Scientist: How does a nanobody grip a helical surface where greasy side chains lie among charged and polar ones? Burying the former pays, but stripping water from the latter costs energy unless they find partners. The target is a DUF1330 domain-containing protein from Pseudomonadota.

Target sequence: MPAYMISWVRVEDTEVHSKDYLPNAHAILTRHGGKALSIIDNLEATEGNLPDGRFILMEFPTKAHAEGFYNDEEYQPLKALRHTISNSDMAIFDEGLVA

Starting nanobody: QVQLVESGGGMVQPGGSLRLSCAASGFTGEDGWWSWVRRAPGKGPEWVSVIFIFTGYISYADSVEGRFTISRDNAKNTLYLQMNSLKPEDTALYYCARTHMLSDGSLRTYWGQGTQVTVSS

A model of the two together, with the target as the first chain:
């Protein structure tokens, strides 16, 4: 059962994010089988209000793969960096998927 | 050939200080990060502190922030950890680690042998 991660990301330090975070986080994401399905810099709400920031939709083979990425020992310093230089709203789910 | 050699561990009383060193050789890249990771008896690894190579950005685990200071000397290719106000909970085997990206886009982490820090009366 695939798992998905949705997030809205607001980066405050773009140089640190692009040089220290993104390439290294991508390598760890990839080894856990994750891949981005959609990246939208400013997703417009059709109705209501959505979080500000870059929208990212990611897919993992299973929820265990997504949790493996998030809890990866090498990812923890990068997670700490991300929390300092950016703000995000995110969720991981593998329920309610319909054919 | 990549090598990391830690030193500076030992026994110290609570409230004491130690300075760890990690001498590196054989690294050619200027990417990734240096880190200190510790393993307490009966526990898994816990990252302690990190310095990112491109920007020099530094971060600490909450449990050590304000007490430990990471630094490096690029001319000597050496990483340091100044540990002050040591507590019994800081007792662990401390590893130096260097993580960088390989040409195929994957990450590789190199580890030292570890140096023991024991905080006890």
């Amino acid at each position: 059962m695939p798992a998905y991660m949705i997030s809205w990301v607001r980066v405050e330090d773009t140089e640190v994010h692009s040089k220290d975070y993104l390439p290294n986080a991508h390598a760890i994401l990839t080894r856990h089988g994750g891949k981005a399905l959609s990246i939208i810099d400013n997703l417009e709400a059709t109705e209501g209000n959505l979080p500000d920031g870059r929208f990212i939709l990611m897919e993992f083979p299973t929820k265990a793969h997504a949790e493996g990425f998030y809890n990866d020992e090498e990812y923890q310093p990068l997670k700490a960096l991300r929390h300092t230089i950016s703000n995000s709203d995110m969720a991981i789910f593998d329920e309610g998927l319909v054919a | 050939q990549v090598q990391l050699v830690e030193s500076g561990g030992g026994m110290v009383q609570p409230g004491g200080s130690l300075r760890l060193s990690c001498a590196a050789s054989g690294f050619t890249g200027e990417d990734g990060w240096w880190s200190w990771v510790r393993r307490a008896p009966g526990k898994g690894p816990e990252w302690v502190s990190v310095i990112f190579i491109f920007t020099g950005y530094i971060s600490y685990a909450d449990s050590v922030e304000g007490r430990f200071t990471i630094s490096r000397d690029n001319a000597k290719n050496t990483l340091y950890l100044q540990m002050n106000s040591l507590k019994p909970e800081d007792t662990a085997l401390y590893y130096c680690a260097r993580t960088h990206m390989l040409s195929d886009g994957s990450l590789r982490t190199y580890w030292g042998q570890g140096t023991q820090v024991t905080v006890s009366s």

Colleague: The structures and binding effects here are all computed, not measured. Numbering runs sequentially along each chain, without an antibody scheme. Initially, the binder's CDR1 meets target N24 and L78, CDR2 spans the helices carrying D20 and L81, and CDR3 reaches A27 and E74. Each mutant is made from the best binder so far, the parent.

Scientist: With F54L/Y57F, does the binder become less sticky toward the target?

Colleague: No, it is predicted to be stickier, and becomes the parent. Both positions are in CDR2. L54 still rests on target K19, while F57 keeps the tyrosine's contacts with L81, T84 and I85 and adds V16. Binder W33 also gains target P77, and T55 gains K19. Shedding a hydroxyl may suit the largely hydrophobic patch, though either mutation could be responsible.

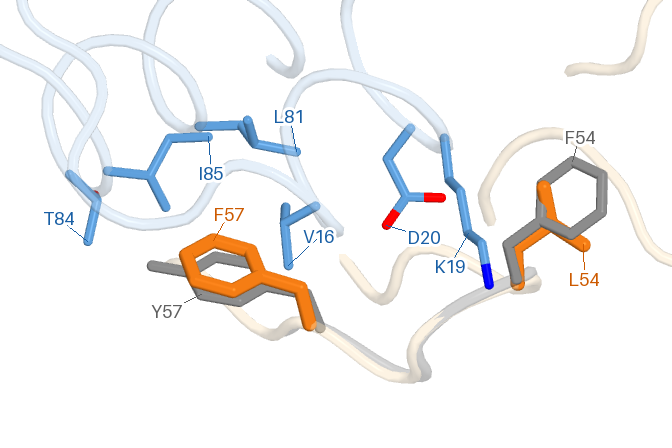
Y57F and F54L, with old side chains gray and new ones orange, beside target V16, K19, L81 and I85 in blue. In every panel, a dashed line is a polar contact in that particular model; some don't hold up in repeat predictions, and the text doesn't count them.

Scientist: What's the effect of F52V/G105T on binding?

Colleague: Negative, and strongly so in the prediction. The parent's F52, in CDR2, lies against target D20, P77, L78 and L81, whereas G105 in CDR3 only grazes A27. The mutant cannot be placed reliably. Valine may be too short to bridge the helices as the ring does.

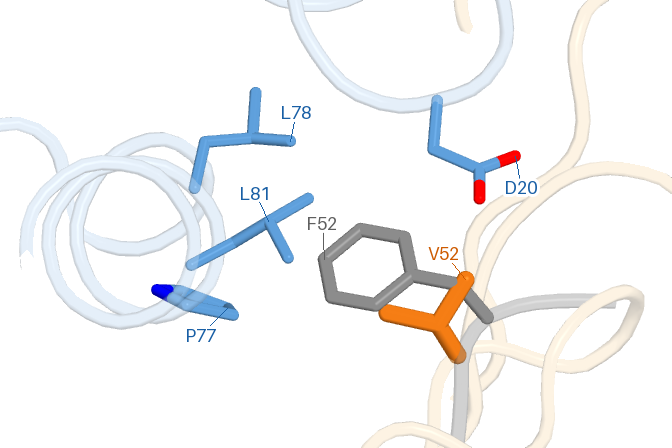
F52V with target D20, P77, L78 and L81.

Scientist: Say whether W33E/R108I raises binding.

Colleague: It doesn't; predicted binding falls sharply, with no convincing complex. W33 in CDR1 covers target N24, P77 and L78, and R108 in CDR3 just brushes E74. Putting a carboxylate on nonpolar surface and removing a positive charge near an acid could both be costly.

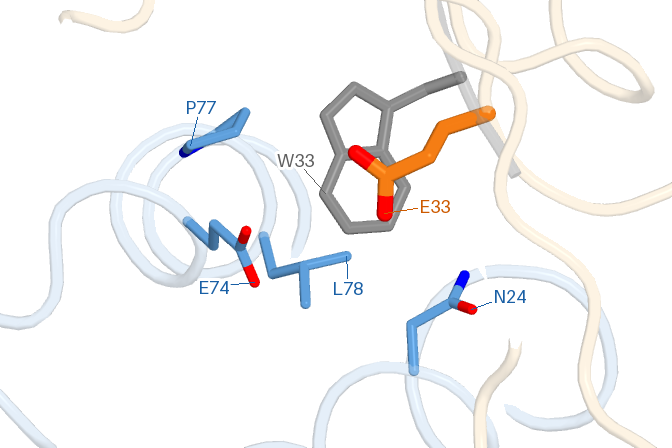
W33E with target N24, E74, P77 and L78.

Scientist: Tell me plainly whether W33Y/F57R helps or harms binding.

Colleague: It helps, by the prediction, and this is the new parent. Y33 keeps the tryptophan's contacts and adds a hydrogen bond to the backbone of target E74. R57 gives up target V16, T84 and I85, retains L81, and forms a salt bridge with D13. Either new polar interaction might account for the gain.

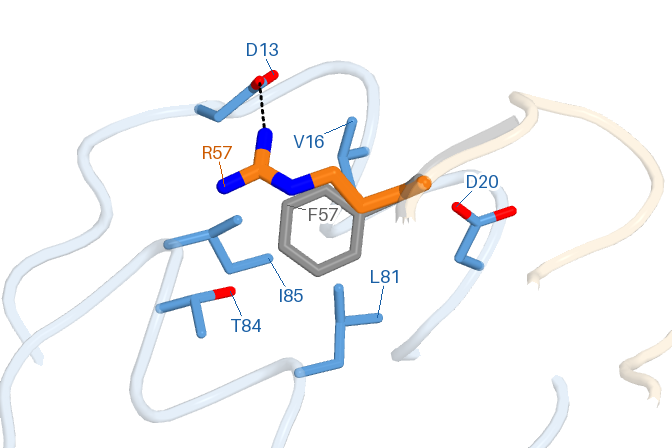
F57R with target D13, V16, L81, T84 and I85.

Scientist: Where does Y33W/R57F/L102G land relative to the parent?

Colleague: Below it in predicted binding. The reversions restore the broader packing at 57 but forfeit the bond to target E74 and the bridge to D13. Framework residues P45 and W47 also lose target E73 and P77, respectively. CDR3 position 102 has no lasting contact either way, though glycine could loosen the loop.

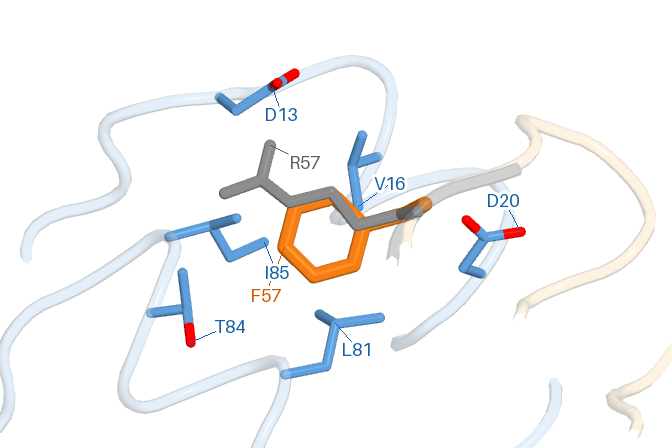
R57F with target D13, V16, L81, T84 and I85.

Scientist: Does Y33W/R57K/T109S make the binder less sticky?

Colleague: Yes, it is modelled as less sticky. W33 touches target E74 but lacks the backbone bond, and K57 exchanges the D13 bridge for contact with V16. In CDR3, S109 keeps threonine's hydrogen bond to E74 but loses its packing there. A looser hold around E74 is a plausible cause.

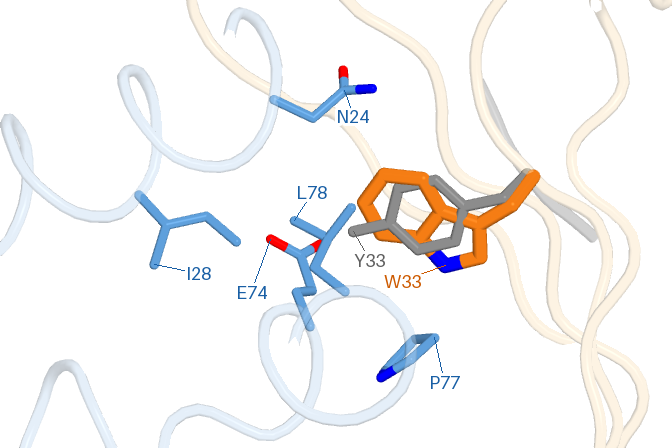
Y33W with target N24, E74, P77 and L78.

Scientist: What does M101T/G105M/L107I do to binding?

Colleague: The predicted effect is negative, and large. All are in CDR3. T101 trades packing on target P23 for a hydrogen bond to N24, M105 merely skims H26 and A27, and I107 keeps I28 but loses N24 and A27. The new bond apparently cannot repay the lost packing.

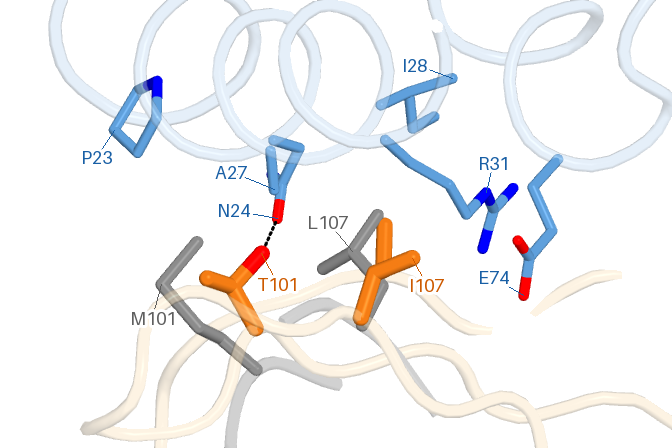
L107I and M101T with target P23, N24, A27 and I28.

Scientist: Does Y33F/V50L raise binding?

Colleague: No, it lowers computed binding greatly, leaving no dependable arrangement. Phenylalanine lacks the hydroxyl that bonds to the backbone of target E74. V50 in CDR2 already sits against P77, so leucine may crowd it. Their separate costs are unknown.

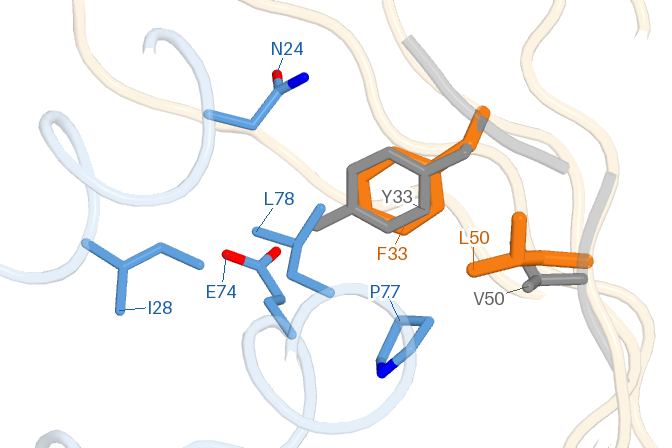
Y33F and V50L with target N24, E74, P77 and L78.

Scientist: Does Y33T/L107I help or harm?

Colleague: It harms predicted binding badly. T33 hardly reaches target N24 and loses P77, L78 and the E74 bond. I107 holds N24 and A27 but drops I28. Framework W47 gains packing and a backbone hydrogen bond with target E73, seemingly too little to compensate.

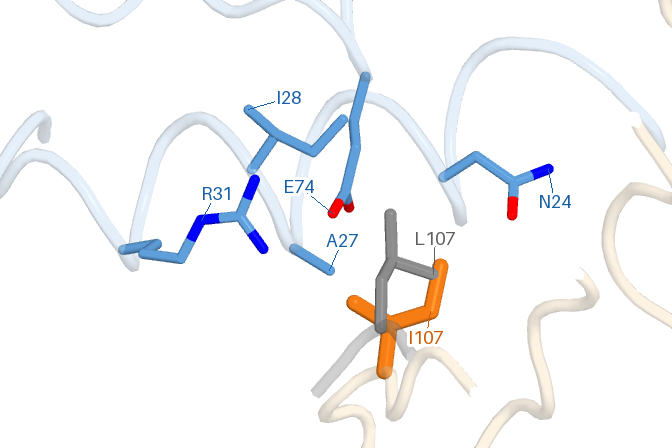
L107I with target N24, A27 and I28.

Scientist: Where does Y33L/L107R land against the parent?

Colleague: Below it, as modelled. L33 retains target N24 and L78 but loses P77 and the E74 bond. R107 leaves N24 and I28, lying on P23 and A27 and bonding to the P23 backbone. Elsewhere, binder M101 loses P23, R57 switches its bridge from D13 to D20, and W47 trades A80 for E73. Such scattered changes suggest the whole binder shifts.

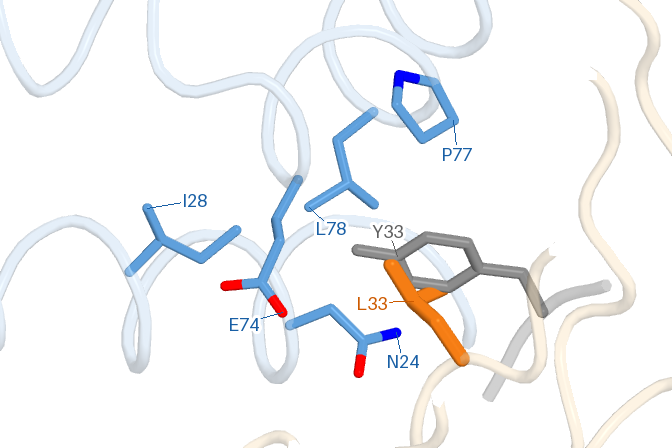
Y33L with target N24, E74, P77 and L78.

Scientist: Is the Y33F/T109L mutant less sticky?

Colleague: Yes, far less in the prediction, which finds no trustworthy fit. Binder Y33 and T109 both hydrogen-bond to target E74, and neither replacement has a hydroxyl. That probably leaves E74 facing nonpolar groups that cannot satisfy it.

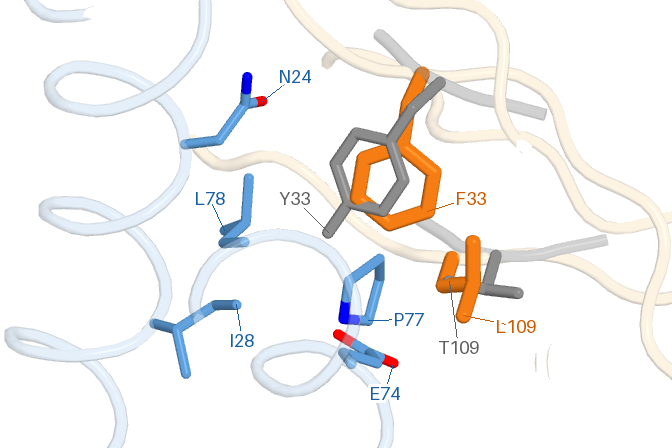
Y33F and T109L with target N24, I28, E74 and L78.

Scientist: What's the effect of Y33W/T109S?

Colleague: Strongly negative for predicted binding. W33 keeps the ring contacts without the bond to target E74, S109 bonds to E74 without packing against it, and binder L107 loses N24. The same pair fares less badly when R57K accompanies it, which hints that lysine is useful at 57.

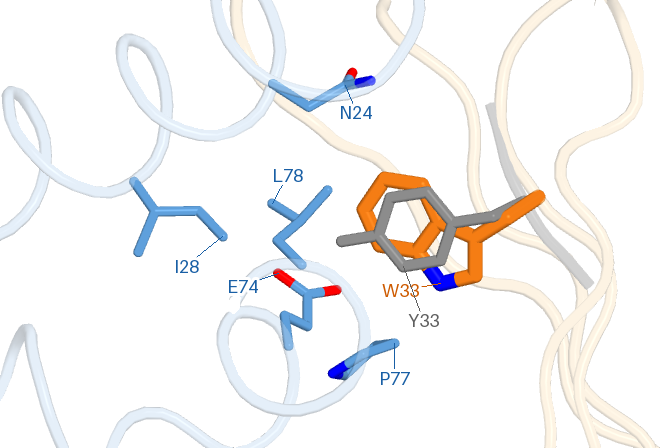
Y33W with target N24, I28, E74, P77 and L78.

Scientist: Say whether R57K/H100N/G105S raises binding.

Colleague: It does in the prediction, and all three mutations carry forward. K57 lies on target V16 and L81 without the D13 salt bridge, so that bridge appears dispensable. In CDR3, position 100 still has no persistent contact, and S105, like glycine, only grazes A27. Lysine's hydrocarbon stem may suit the patch, but the loop mutations could contribute in ways the contacts don't show.

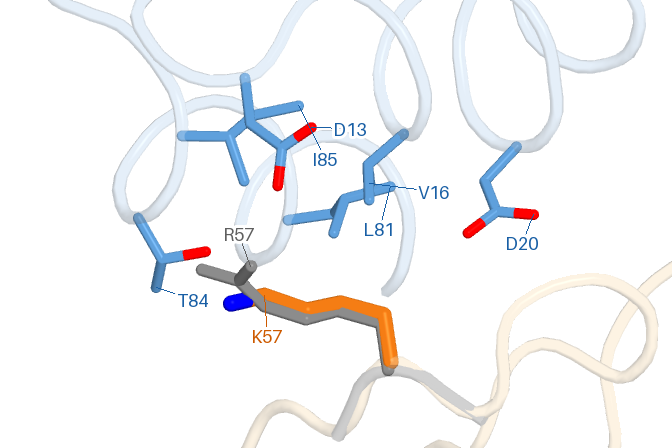
R57K with target D13, V16, D20 and L81.

Scientist: Plainly, does G32D/L107W help or harm?

Colleague: It harms, severely, with no credible complex predicted. G32 in CDR1 sits at the edge of target N24, and L107 fits against N24, A27 and I28. Aspartate adds charge where there is no side chain, and tryptophan may be too bulky for leucine's place.

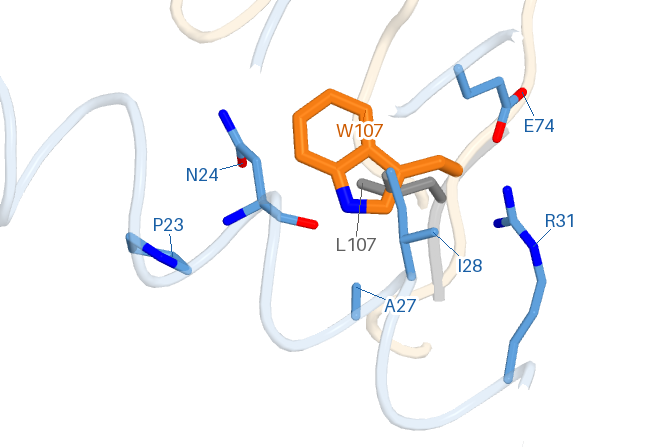
L107W with target N24, A27, I28 and R31.

Scientist: Where does K57D/T99A/R108G land?

Colleague: Far below the parent in expected binding, and its placement is uncertain. Aspartate replaces the long chain on target V16 and L81 with an acid near D20. T99 and R108 in CDR3 only brush E74. Losing two positive charges and adding a negative one plausibly sets the binder against these acidic residues.

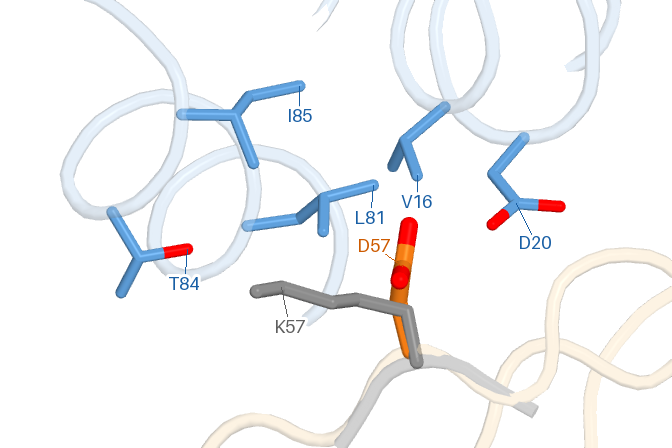
K57D, with the mutant laid onto the parent's pose, beside target V16, D20 and L81.

Scientist: Does V50L/T99K leave the binder less sticky?

Colleague: Yes, much less, by a prediction that settles on no clear pose. Leucine may again crowd target P77, where valine fits. Lysine at 99 might seem a partner for nearby E74, but could lack room. Both mutants containing V50L fare poorly, though neither isolates it.

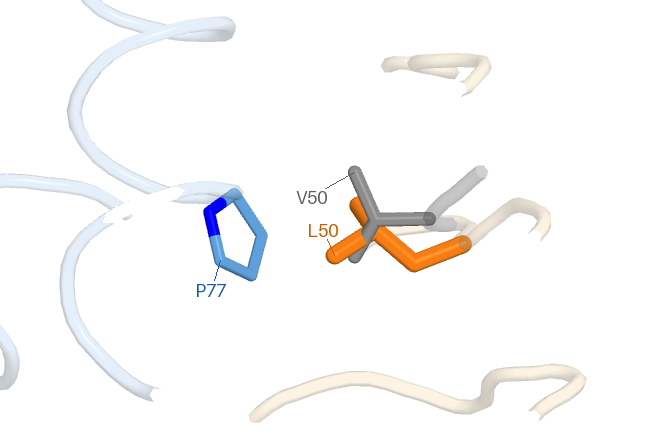
V50L with target P77.

Scientist: What's the effect of Y33K/T55K/S59M?

Colleague: Negative; the computed loss is large, and no reliable complex emerges. Y33K removes the ring on target P77 and L78. In CDR2, T55 nestles against V16, K19 and D20, hydrogen-bonding to D20, while S59 touches A80. Longer side chains may not fit those close approaches.

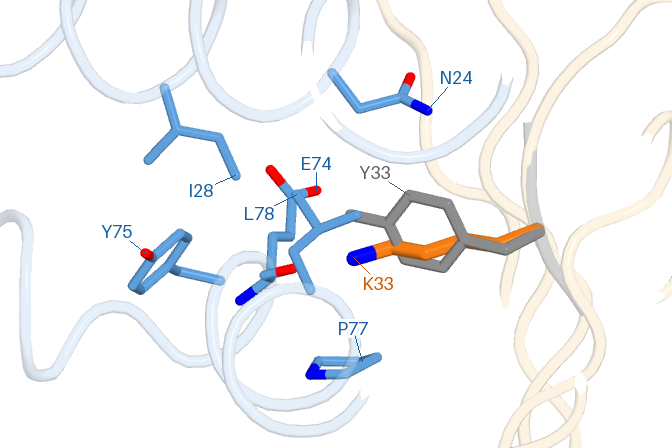
Y33K, with the mutant laid onto the parent's pose, beside target N24, E74, P77 and L78.

Scientist: Does G32A/S105P raise binding?

Colleague: No, predicted binding drops steeply, without a well-defined pose. In the parent these residues scarcely touch target N24 and A27, so contacts don't explain it. Replacing glycine and introducing proline both restrict the backbone, which might distort CDR1 or CDR3.

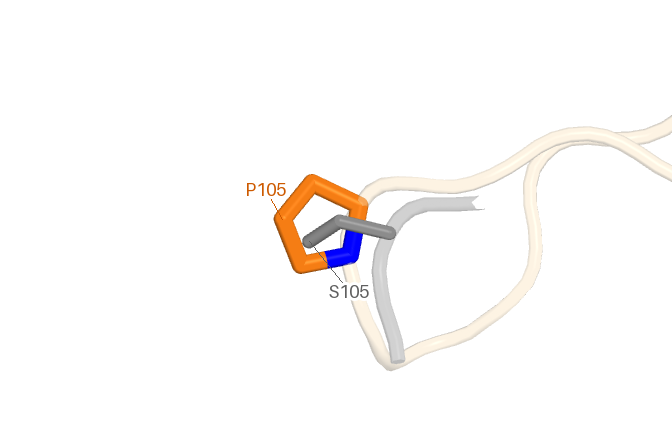
S105P, with no target residue close enough to be drawn.

Scientist: Which design comes out best overall?

Colleague: The one carrying W33Y/F54L/Y57K/H100N/G105S relative to the start. Its predicted binding is far better than the starting nanobody's, though the modelled interface is only moderately confident.

Final sequence: QVQLVESGGGMVQPGGSLRLSCAASGFTGEDGYWSWVRRAPGKGPEWVSVIFILTGKISYADSVEGRFTISRDNAKNTLYLQMNSLKPEDTALYYCARTNMLSDSSLRTYWGQGTQVTVSS

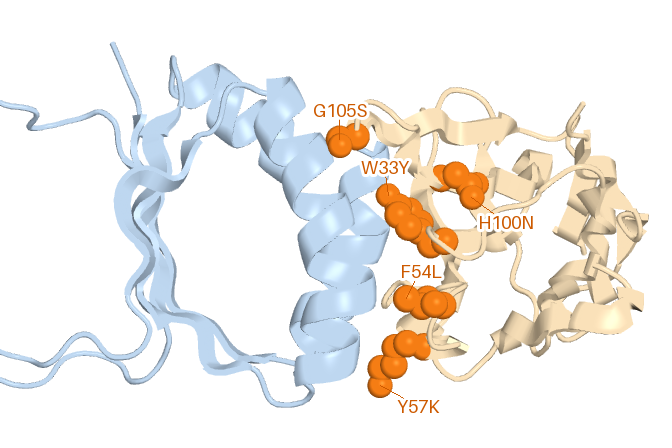
The whole final complex, with the target pale blue, the binder pale orange and side chains that differ from the start as orange spheres.

Scientist: So what does this target want from a binder?

Colleague: The predictions favor aromatic packing edged with hydrogen bonds. Tyrosine at binder position 33 covers target N24, P77 and L78 while bonding to the E74 backbone, and phenylalanine at 52 spans D20, L78 and L81. Threonines at 55 and 109 offer hydroxyls to target D20 and E74. At 57 they favor a long, positive side chain, with lysine lying on V16 and L81. Methionine at 101 and leucine at 107 cover the target helix from P23 to I28, while compact valine at 50 and framework W47 meet P77.

They disfavor mutants that remove the ring at 33 or 52, give up hydrogen bonds to E74, enlarge 50 or 55, reshape 107, add acids at the interface, or constrain the loops at 32 and 105. Because the mutations come in groups, each preference for a single position remains an inference.